Biochemist: This site on a MarR family transcriptional regulator from Hyphomicrobiales mixes nonpolar patches with arginines and lysines. How does a minibinder cover the greasy parts without leaving those charges unpaired?

The target sequence is: MAPDDLRSEAVLMLVEAAKLCRALLGIELAEIGIHPGQDKLLRALYGNGEHSPSSLSKELRVRPPTVSKMLERLEAGGLIERDSHRSDHRRSIVRLSRDGEATLDAIDAVWKRLAEIATRDFSPETLRSAAAILGQMEENLATALHRLR

The starting binder, of 73 residues, is: GFEDLSPRGKAFALLAYFVLEEGLNSYEDVAESIREKLEELGLDDADEVYAAFEDMMEDFRDPDIFEEMYFYM

Co-folded model of the target and the binder:
């Protein structure tokens, strides 16, 4: 098999594997009541920092109307809480509720199970090689995409 | 299998099929295709599955926001 054919096959395999990964992740998250994007939003709220709708929009690179709607849904579900900003009462600070923290733990369990499925029977050496290969591919693609912007 | 999923799980499985495998890229095309597929499958919980799809996608009906969901999914 010519080297150029093998390169094309590797990229095709990466694309197909990514589609399967996203489908399985989304199905498992849906089973625990998590809508698309909410997992990333809840994870962004983890920790001790002050979080606001505007800071979340910047961190997640998602438009402000989308973040506002996601926050409303999470608040209605009891997964986040809002407080008045200390120096500007018109602004709010967003944080995880106790239920939100428990939900984030459930999300972490989904990711762990997916990883175990996808890397079944991988030795530690195979895991390290896969991480190195995928990391290099990610860097190559990110560089190429940046040059087109 | 698919039959054992909750209505939300079924909704996402159908969404993933039409967006990722069939390549549909608008809310309207995905919604129509899901309706047609649910009618074809004849599931007892078809109404619940479609309601779950609508609830899941409420924030992403805008074409610009729909594309954003795809890349952050």
């Amino acid at each position: 098999m010519a080297p150029d054919d093998l390169r094309s096959e590797a990229v095709l395999m990466l694309v197909e594997a990514a589609k399967l990964c996203r489908a399985l992740l989304g199905i498992e998250l849906a089973e625990i009541g998590i809508h698309p994007g909410q997992d990333k939003l809840l994870r962004a709220l983890y920790g001790n920092g002050e979080h606001s709708p505007s800071s979340l929009s910047k961190e997640l690179r998602v438009r402000p109307p989308t973040v506002s709607k996601m926050l409303e849904r999470l608040e209605a579900g009891g997964l986040i809480e809002r407080d008045s900003h200390r120096s500007d009462h018109r602004r709010s600070i967003v944080r995880l509720s106790r239920d939100g923290e428990a939900t984030l733990d459930a999300i972490d369990a989904v990711w762990k199970r997916l990883a175990e499925i996808a890397t079944r029977d991988f030795s530690p050496e195979t895991l390290r090689s896969a991480a190195a290969i995928l990391g290099q591919m990610e860097e190559n693609l990110a560089t190429a995409l940046h040059r087109l912007r | 299998g698919f039959e054992d999923l909750s209505p939300r799980g079924k909704a996402f499985a159908l969404l993933a099929y039409f967006v990722l495998e069939e390549g549909l890229n608008s809310y309207e095309d995905v919604a129509e295709s899901i309706r047609e597929k649910l009618e074809e499958l004849g599931l007892d919980d078809a109404d619940e599955v479609y309601a779950a799809f609508e609830d899941m996608m409420e924030d992403f009906r805008d074409p610009d926001i729909f594309e954003e969901m795809y890349f952050y999914m």

Structural biologist: We can compare each design with the baseline, the best binder up to that point. All structures and binding effects here are computed predictions, with no experimental measurement behind them.

Biochemist: What does Phe60Ile do, in the binder's loop after helix 3?

Structural biologist: Predicted affinity falls. Phe60 rests against the target's Met70, and isoleucine may lack the ring's reach and flat face. The mutant cannot be placed reliably, so that is an inference.

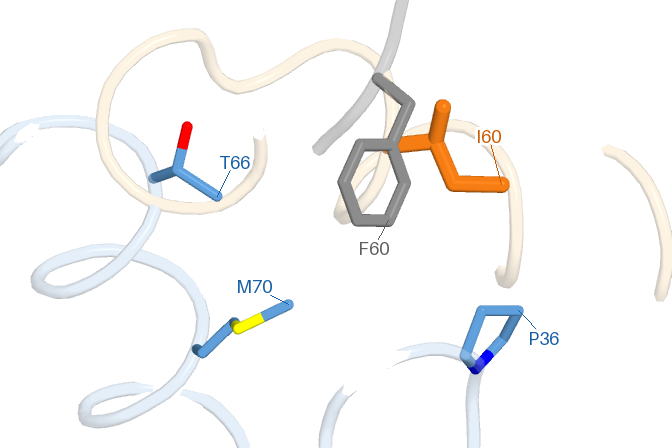
Phe60Ile is overlaid on the earlier pose near target Pro36, Thr66 and Met70, with the old side chain gray, the new one orange and target residues blue. Here and below, any dashes link polar atoms that lie close in one sampled model; a bond that most other predictions lack is treated as absent in the text.

Biochemist: And Phe12Val, in helix 1?

Structural biologist: Predicted binding is reduced. Phe12 spans the target's Gly26, Ile27 and Pro36. Valine's contacts are uncertain, but it is probably too small to cover that patch.

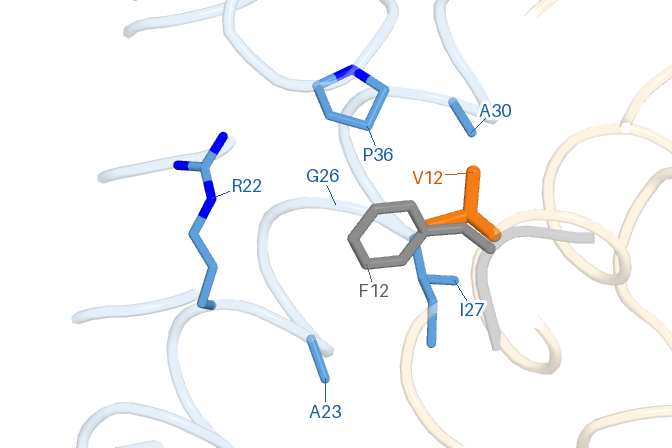
Phe12Val is shown with target Gly26, Ile27 and Pro36.

Biochemist: What about reversing a charge in helix 4 with Glu68Arg?

Structural biologist: That is predicted to be damaging. Glu68 lies against target Val62 and Arg63, making a salt bridge to the arginine and a hydrogen bond to its backbone. No dependable complex emerges, though a positive side chain would plausibly repel Arg63.

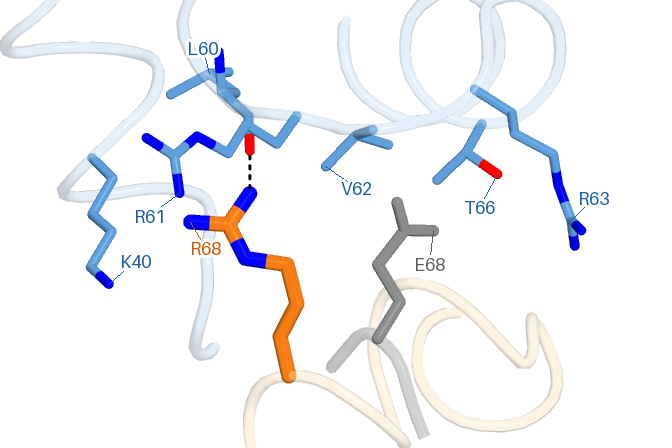
Glu68Arg is shown beside target Val62, Arg63 and Thr66.

Biochemist: How does Met56Ile fare, in helix 3?

Structural biologist: It lowers predicted affinity. Met56 contacts target Pro36. A flexible chain may fit that ring better than branched isoleucine, although the mutant's geometry is unresolved.

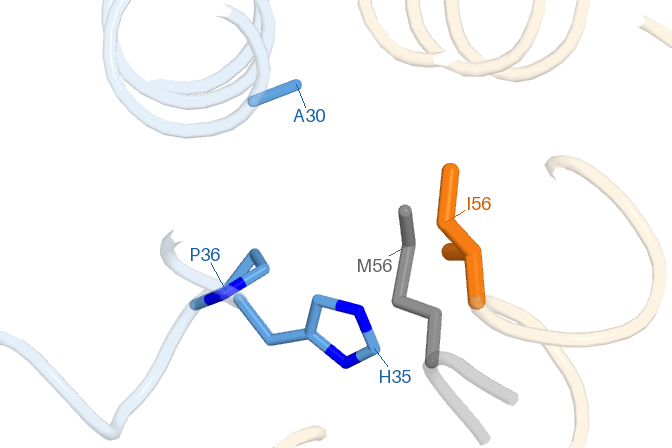
Met56Ile appears near target His35 and Pro36.

Biochemist: And Arg8Lys, in helix 1?

Structural biologist: Predicted binding is essentially unchanged. Arg8 lies over target Ala30 and Gly33 without a salt bridge, so its particular charged group may matter little. Lysine's placement is uncertain, and the baseline keeps arginine.

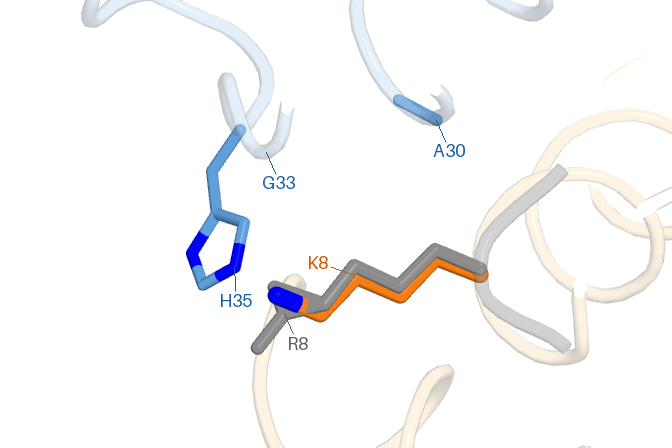
Arg8Lys is drawn with target Ala30, Gly33 and His35.

Biochemist: Suppose Ala13Phe in helix 1 comes together with Met56His?

Structural biologist: Predicted affinity falls. Ala13 touches target Ile27, where phenylalanine could be crowded, while histidine puts a more polar group by target Pro36. The model is too uncertain to confirm either idea, and neither mutation can be blamed alone.

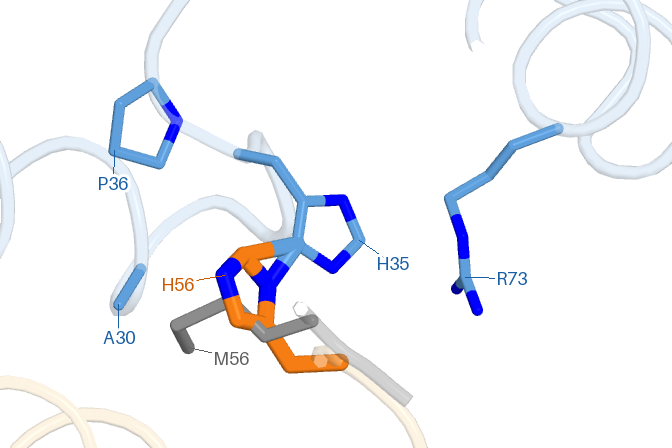
Met56His is shown near target His35, Pro36 and Arg73.

Biochemist: What about Leu20Tyr in helix 1 with Asp59Tyr in the loop after helix 3?

Structural biologist: The pair is predicted to be damaging. Leu20 contacts target Lys19 and Arg22, with a backbone hydrogen bond to the lysine. Asp59 meets target Lys69 and pairs with Arg73. Lost charge or added bulk could be responsible, but there is no trustworthy structure to distinguish them.

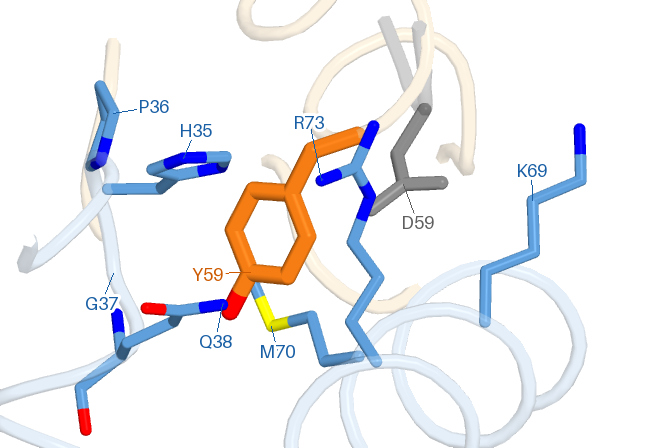
Asp59Tyr is overlaid on the earlier pose near target Lys69, Met70 and Arg73.

Biochemist: How does Arg8Phe compare?

Structural biologist: It is predicted to be tolerated, with no clear gain, so the baseline stays. Whether the ring takes over the contacts with target Ala30 and Gly33 is unclear. Together with the lysine design, it suggests a permissive position.

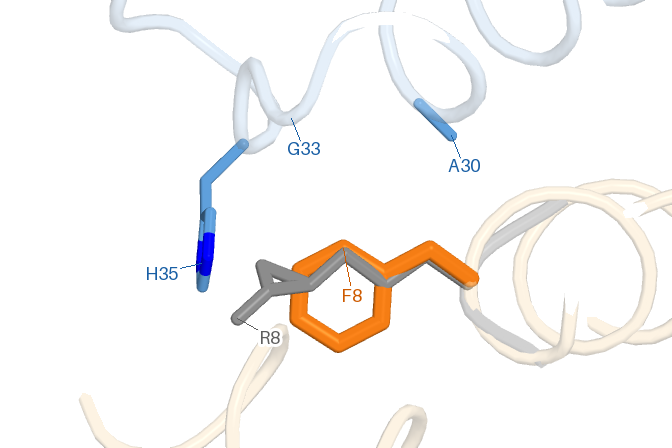
Arg8Phe appears beside target Ala30, Gly33 and His35.

Biochemist: And next door, Gly9Tyr?

Structural biologist: Predicted binding is reduced. Gly9 only grazes target Ile27, Ala30 and Glu31. There may be no room for a ring there, though the mutant has no reliable bound arrangement to show it.

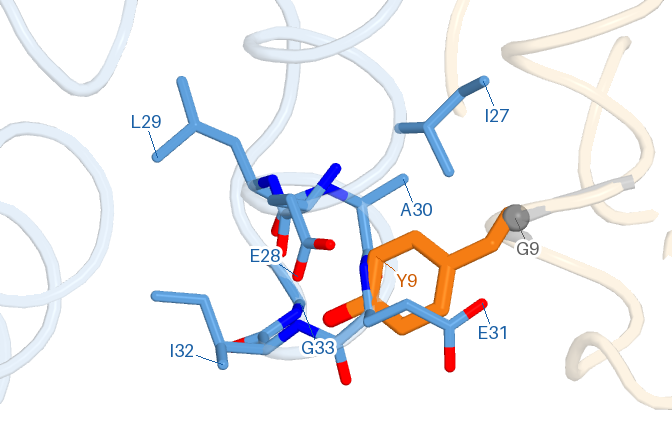
Gly9Tyr is overlaid on the earlier pose near target Ile27, Ala30 and Glu31.

Biochemist: What happens with Tyr72Leu, in helix 4?

Structural biologist: Predicted affinity rises sharply. Tyrosine lies against target Arg61 and Val62, whereas leucine nestles among Gly37, Val62 and Met70, keeping the backbone hydrogen bond to target Lys40. Binder Tyr70 also gains a backbone hydrogen bond to target Arg22. The compact aliphatic chain seems to suit this nonpolar patch better than a long phenol. This design becomes the baseline.

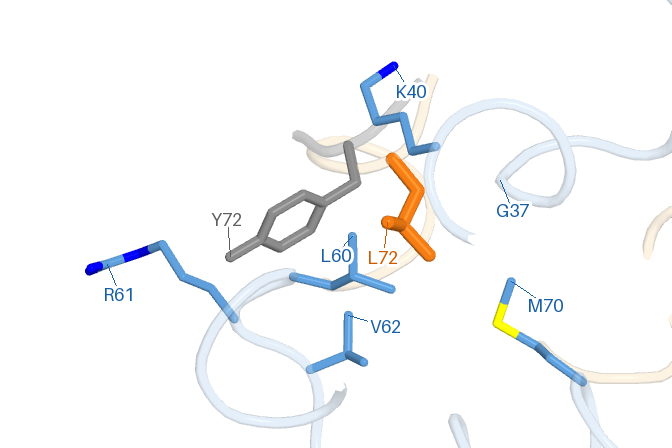
Tyr72Leu is shown among target Gly37, Lys40, Arg61, Val62 and Met70.

Biochemist: On that baseline, what does Met73Trp do at the binder's C terminus?

Structural biologist: Predicted binding is greatly reduced. Methionine only brushes target Arg22, Pro36 and Lys40. Tryptophan settles against Pro36, and binder Leu72 reaches target Leu60, but the backbone hydrogen bonds of binder Tyr70 and Leu72 both disappear. The bulky ring may displace the end of the helix. Methionine stays.

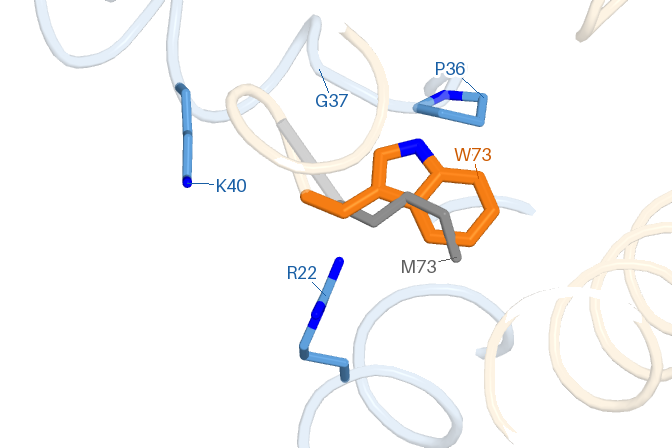
Met73Trp is drawn with target Arg22, Pro36 and Lys40.

Biochemist: Back at binder position 68, what about Glu68Val?

Structural biologist: Predicted affinity falls steeply. In this baseline, Glu68 hydrogen bonds to target Thr66 as well as engaging Arg63. Valine's position is uncertain, but its side chain can supply neither hydrogen bonds nor a salt bridge.

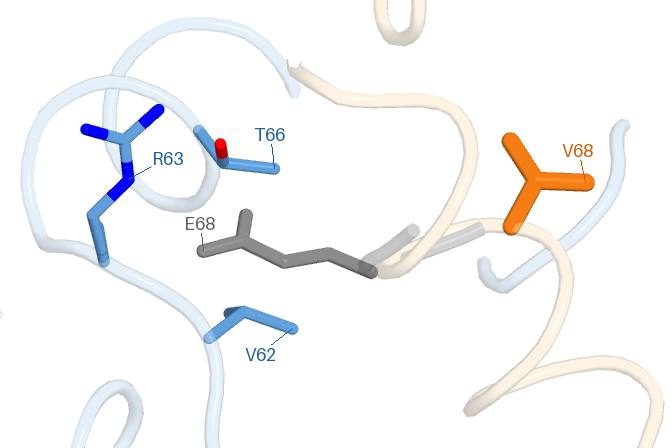
Glu68Val is overlaid on the earlier pose beside target Val62, Arg63 and Thr66.

Biochemist: And Glu68Met?

Structural biologist: It is predicted to be severely damaging. Methionine has roughly glutamate's reach but no charge to offer target Arg63. Even without a credible bound model, that suggests length alone is insufficient.

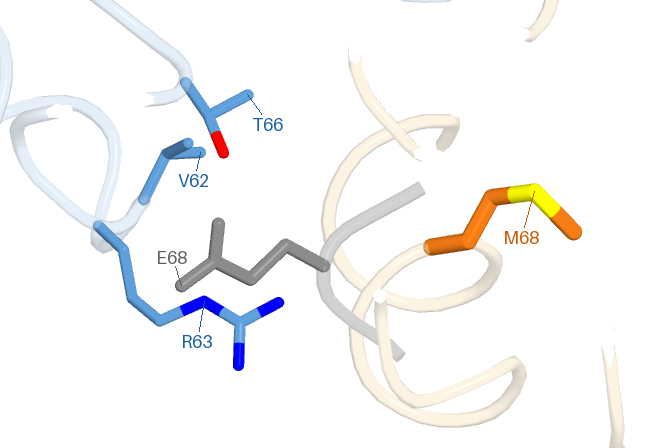
Glu68Met appears with target Val62, Arg63 and Thr66.

Biochemist: What about Glu68Ala?

Structural biologist: Predicted binding is again much reduced, and the complex is poorly defined. Alanine is unlikely to crowd anything, so losing the carboxylate that engages target Arg63 and Thr66 is the simplest shared explanation.

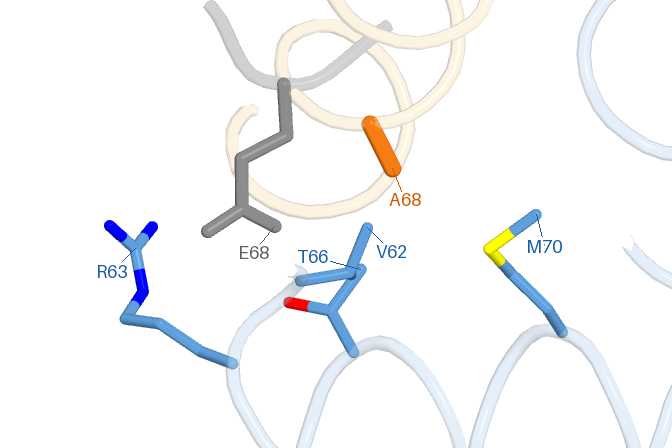
Glu68Ala is shown near target Val62, Arg63 and Thr66.

Biochemist: How do Glu68Asp and Phe71Tyr fare together in helix 4?

Structural biologist: They are predicted to be advantageous, and both enter the baseline. Asp68 keeps glutamate's interactions and adds packing against target Thr66, while binder Glu67 gains a salt bridge to target Arg63. Phe71 skims target Arg22 and Lys40, and Tyr71 skims only Lys40. The shorter acid may draw the helix closer, but the two mutations' contributions cannot be separated.

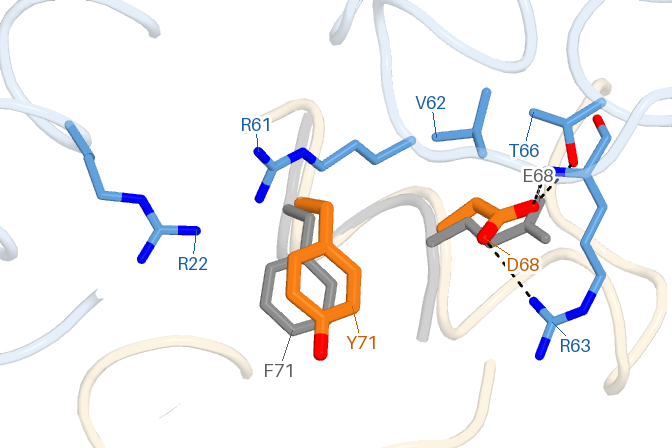
Glu68Asp and Phe71Tyr are shown with target Arg22, Val62, Arg63 and Thr66.

Biochemist: What does Glu58Phe do, in helix 3?

Structural biologist: Predicted affinity falls. A salt bridge to target Arg73 gives way to a glancing contact. Binder Phe60 and Met69 gain packing on target Met70 and Pro36, respectively, but binder Ile65 loses target Thr66, and binder Tyr70 loses its hold on target Arg22. The new packing apparently does not compensate, and glutamate stays.

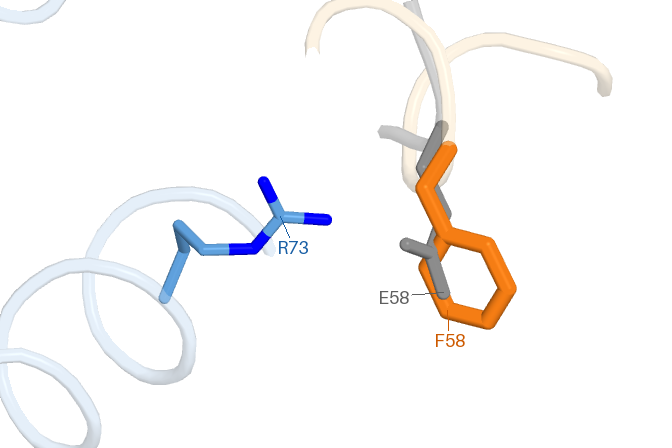
Glu58Phe is drawn beside target Arg73.

Biochemist: And Glu67Leu with Tyr71Phe, both in helix 4?

Structural biologist: Predicted binding is greatly reduced. Leu67 has no stable target contact to replace the salt bridge to Arg63, and binder Tyr70 loses its hydrogen bond to target Arg22. Either ring at position 71 hardly reaches target Lys40. The lost charge is a plausible cause, though this pair does not isolate it. Neither mutation is kept.

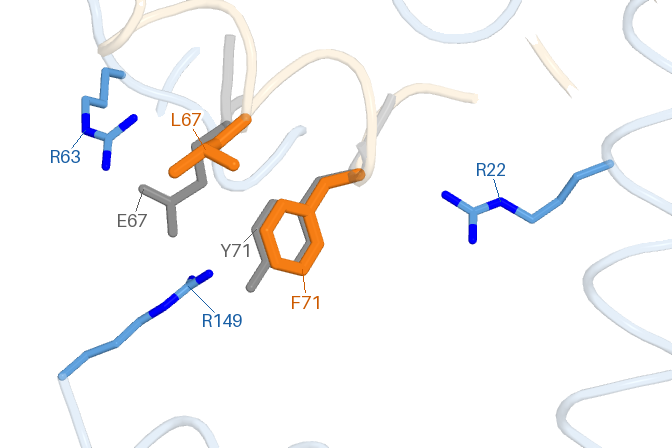
Glu67Leu and Tyr71Phe appear with target Arg22, Arg63 and Arg149.

Biochemist: What about Ile65Gly, near the start of helix 4?

Structural biologist: Predicted binding is improved, and the mutation is kept. Isoleucine rests on target Thr66 and Lys69, while glycine scarcely meets Thr66. However, binder Phe60 now packs against target Thr66 and Met70, and binder Asp62 forms a salt bridge with target Lys69. Removing the side chain may let the neighboring loop settle closer. Binder Tyr70 loses its hydrogen bond to target Arg22 here too, so that bond alone seems not to decide the outcomes.

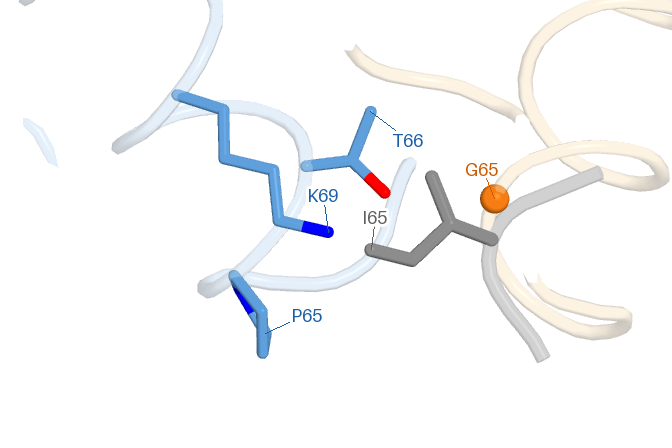
Ile65Gly is shown near target Pro65, Thr66 and Lys69.

Biochemist: Which design is best overall?

Structural biologist: The one carrying Ile65Gly, Glu68Asp, Phe71Tyr and Tyr72Leu. Its predicted binding is greatly improved over the start, and its interface is modelled with confidence.

Its sequence is: GFEDLSPRGKAFALLAYFVLEEGLNSYEDVAESIREKLEELGLDDADEVYAAFEDMMEDFRDPDGFEDMYYLM

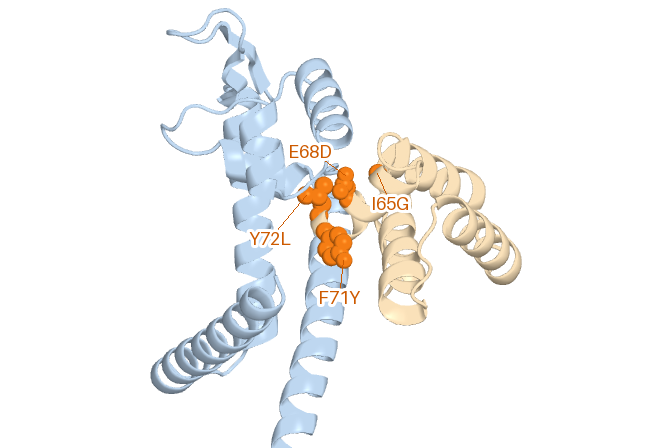
The whole complex shows the target in pale blue and the binder in pale orange, with side chains that differ from the start as orange spheres.

Biochemist: So what does this target want from a binder?

Structural biologist: The predictions favor acids facing its basic residues. The clearest case is a carboxylate at binder position 68, engaging target Arg63 and Thr66. Binder Asp64 and Glu67 also pair with that arginine, binder Asp55 and Glu58 with target Arg73, and binder Asp62 with target Lys69.

For the nonpolar patches, they favor matched shapes in the binder: leucine at 72, phenylalanine at 12 and 60, and methionine at 56. Glycine is preferred to isoleucine at 65, while position 8 accepts quite different side chains. They argue against removing the acid at 68 or 58, trimming either phenylalanine to a branched aliphatic residue, or putting large rings at 9 and 73.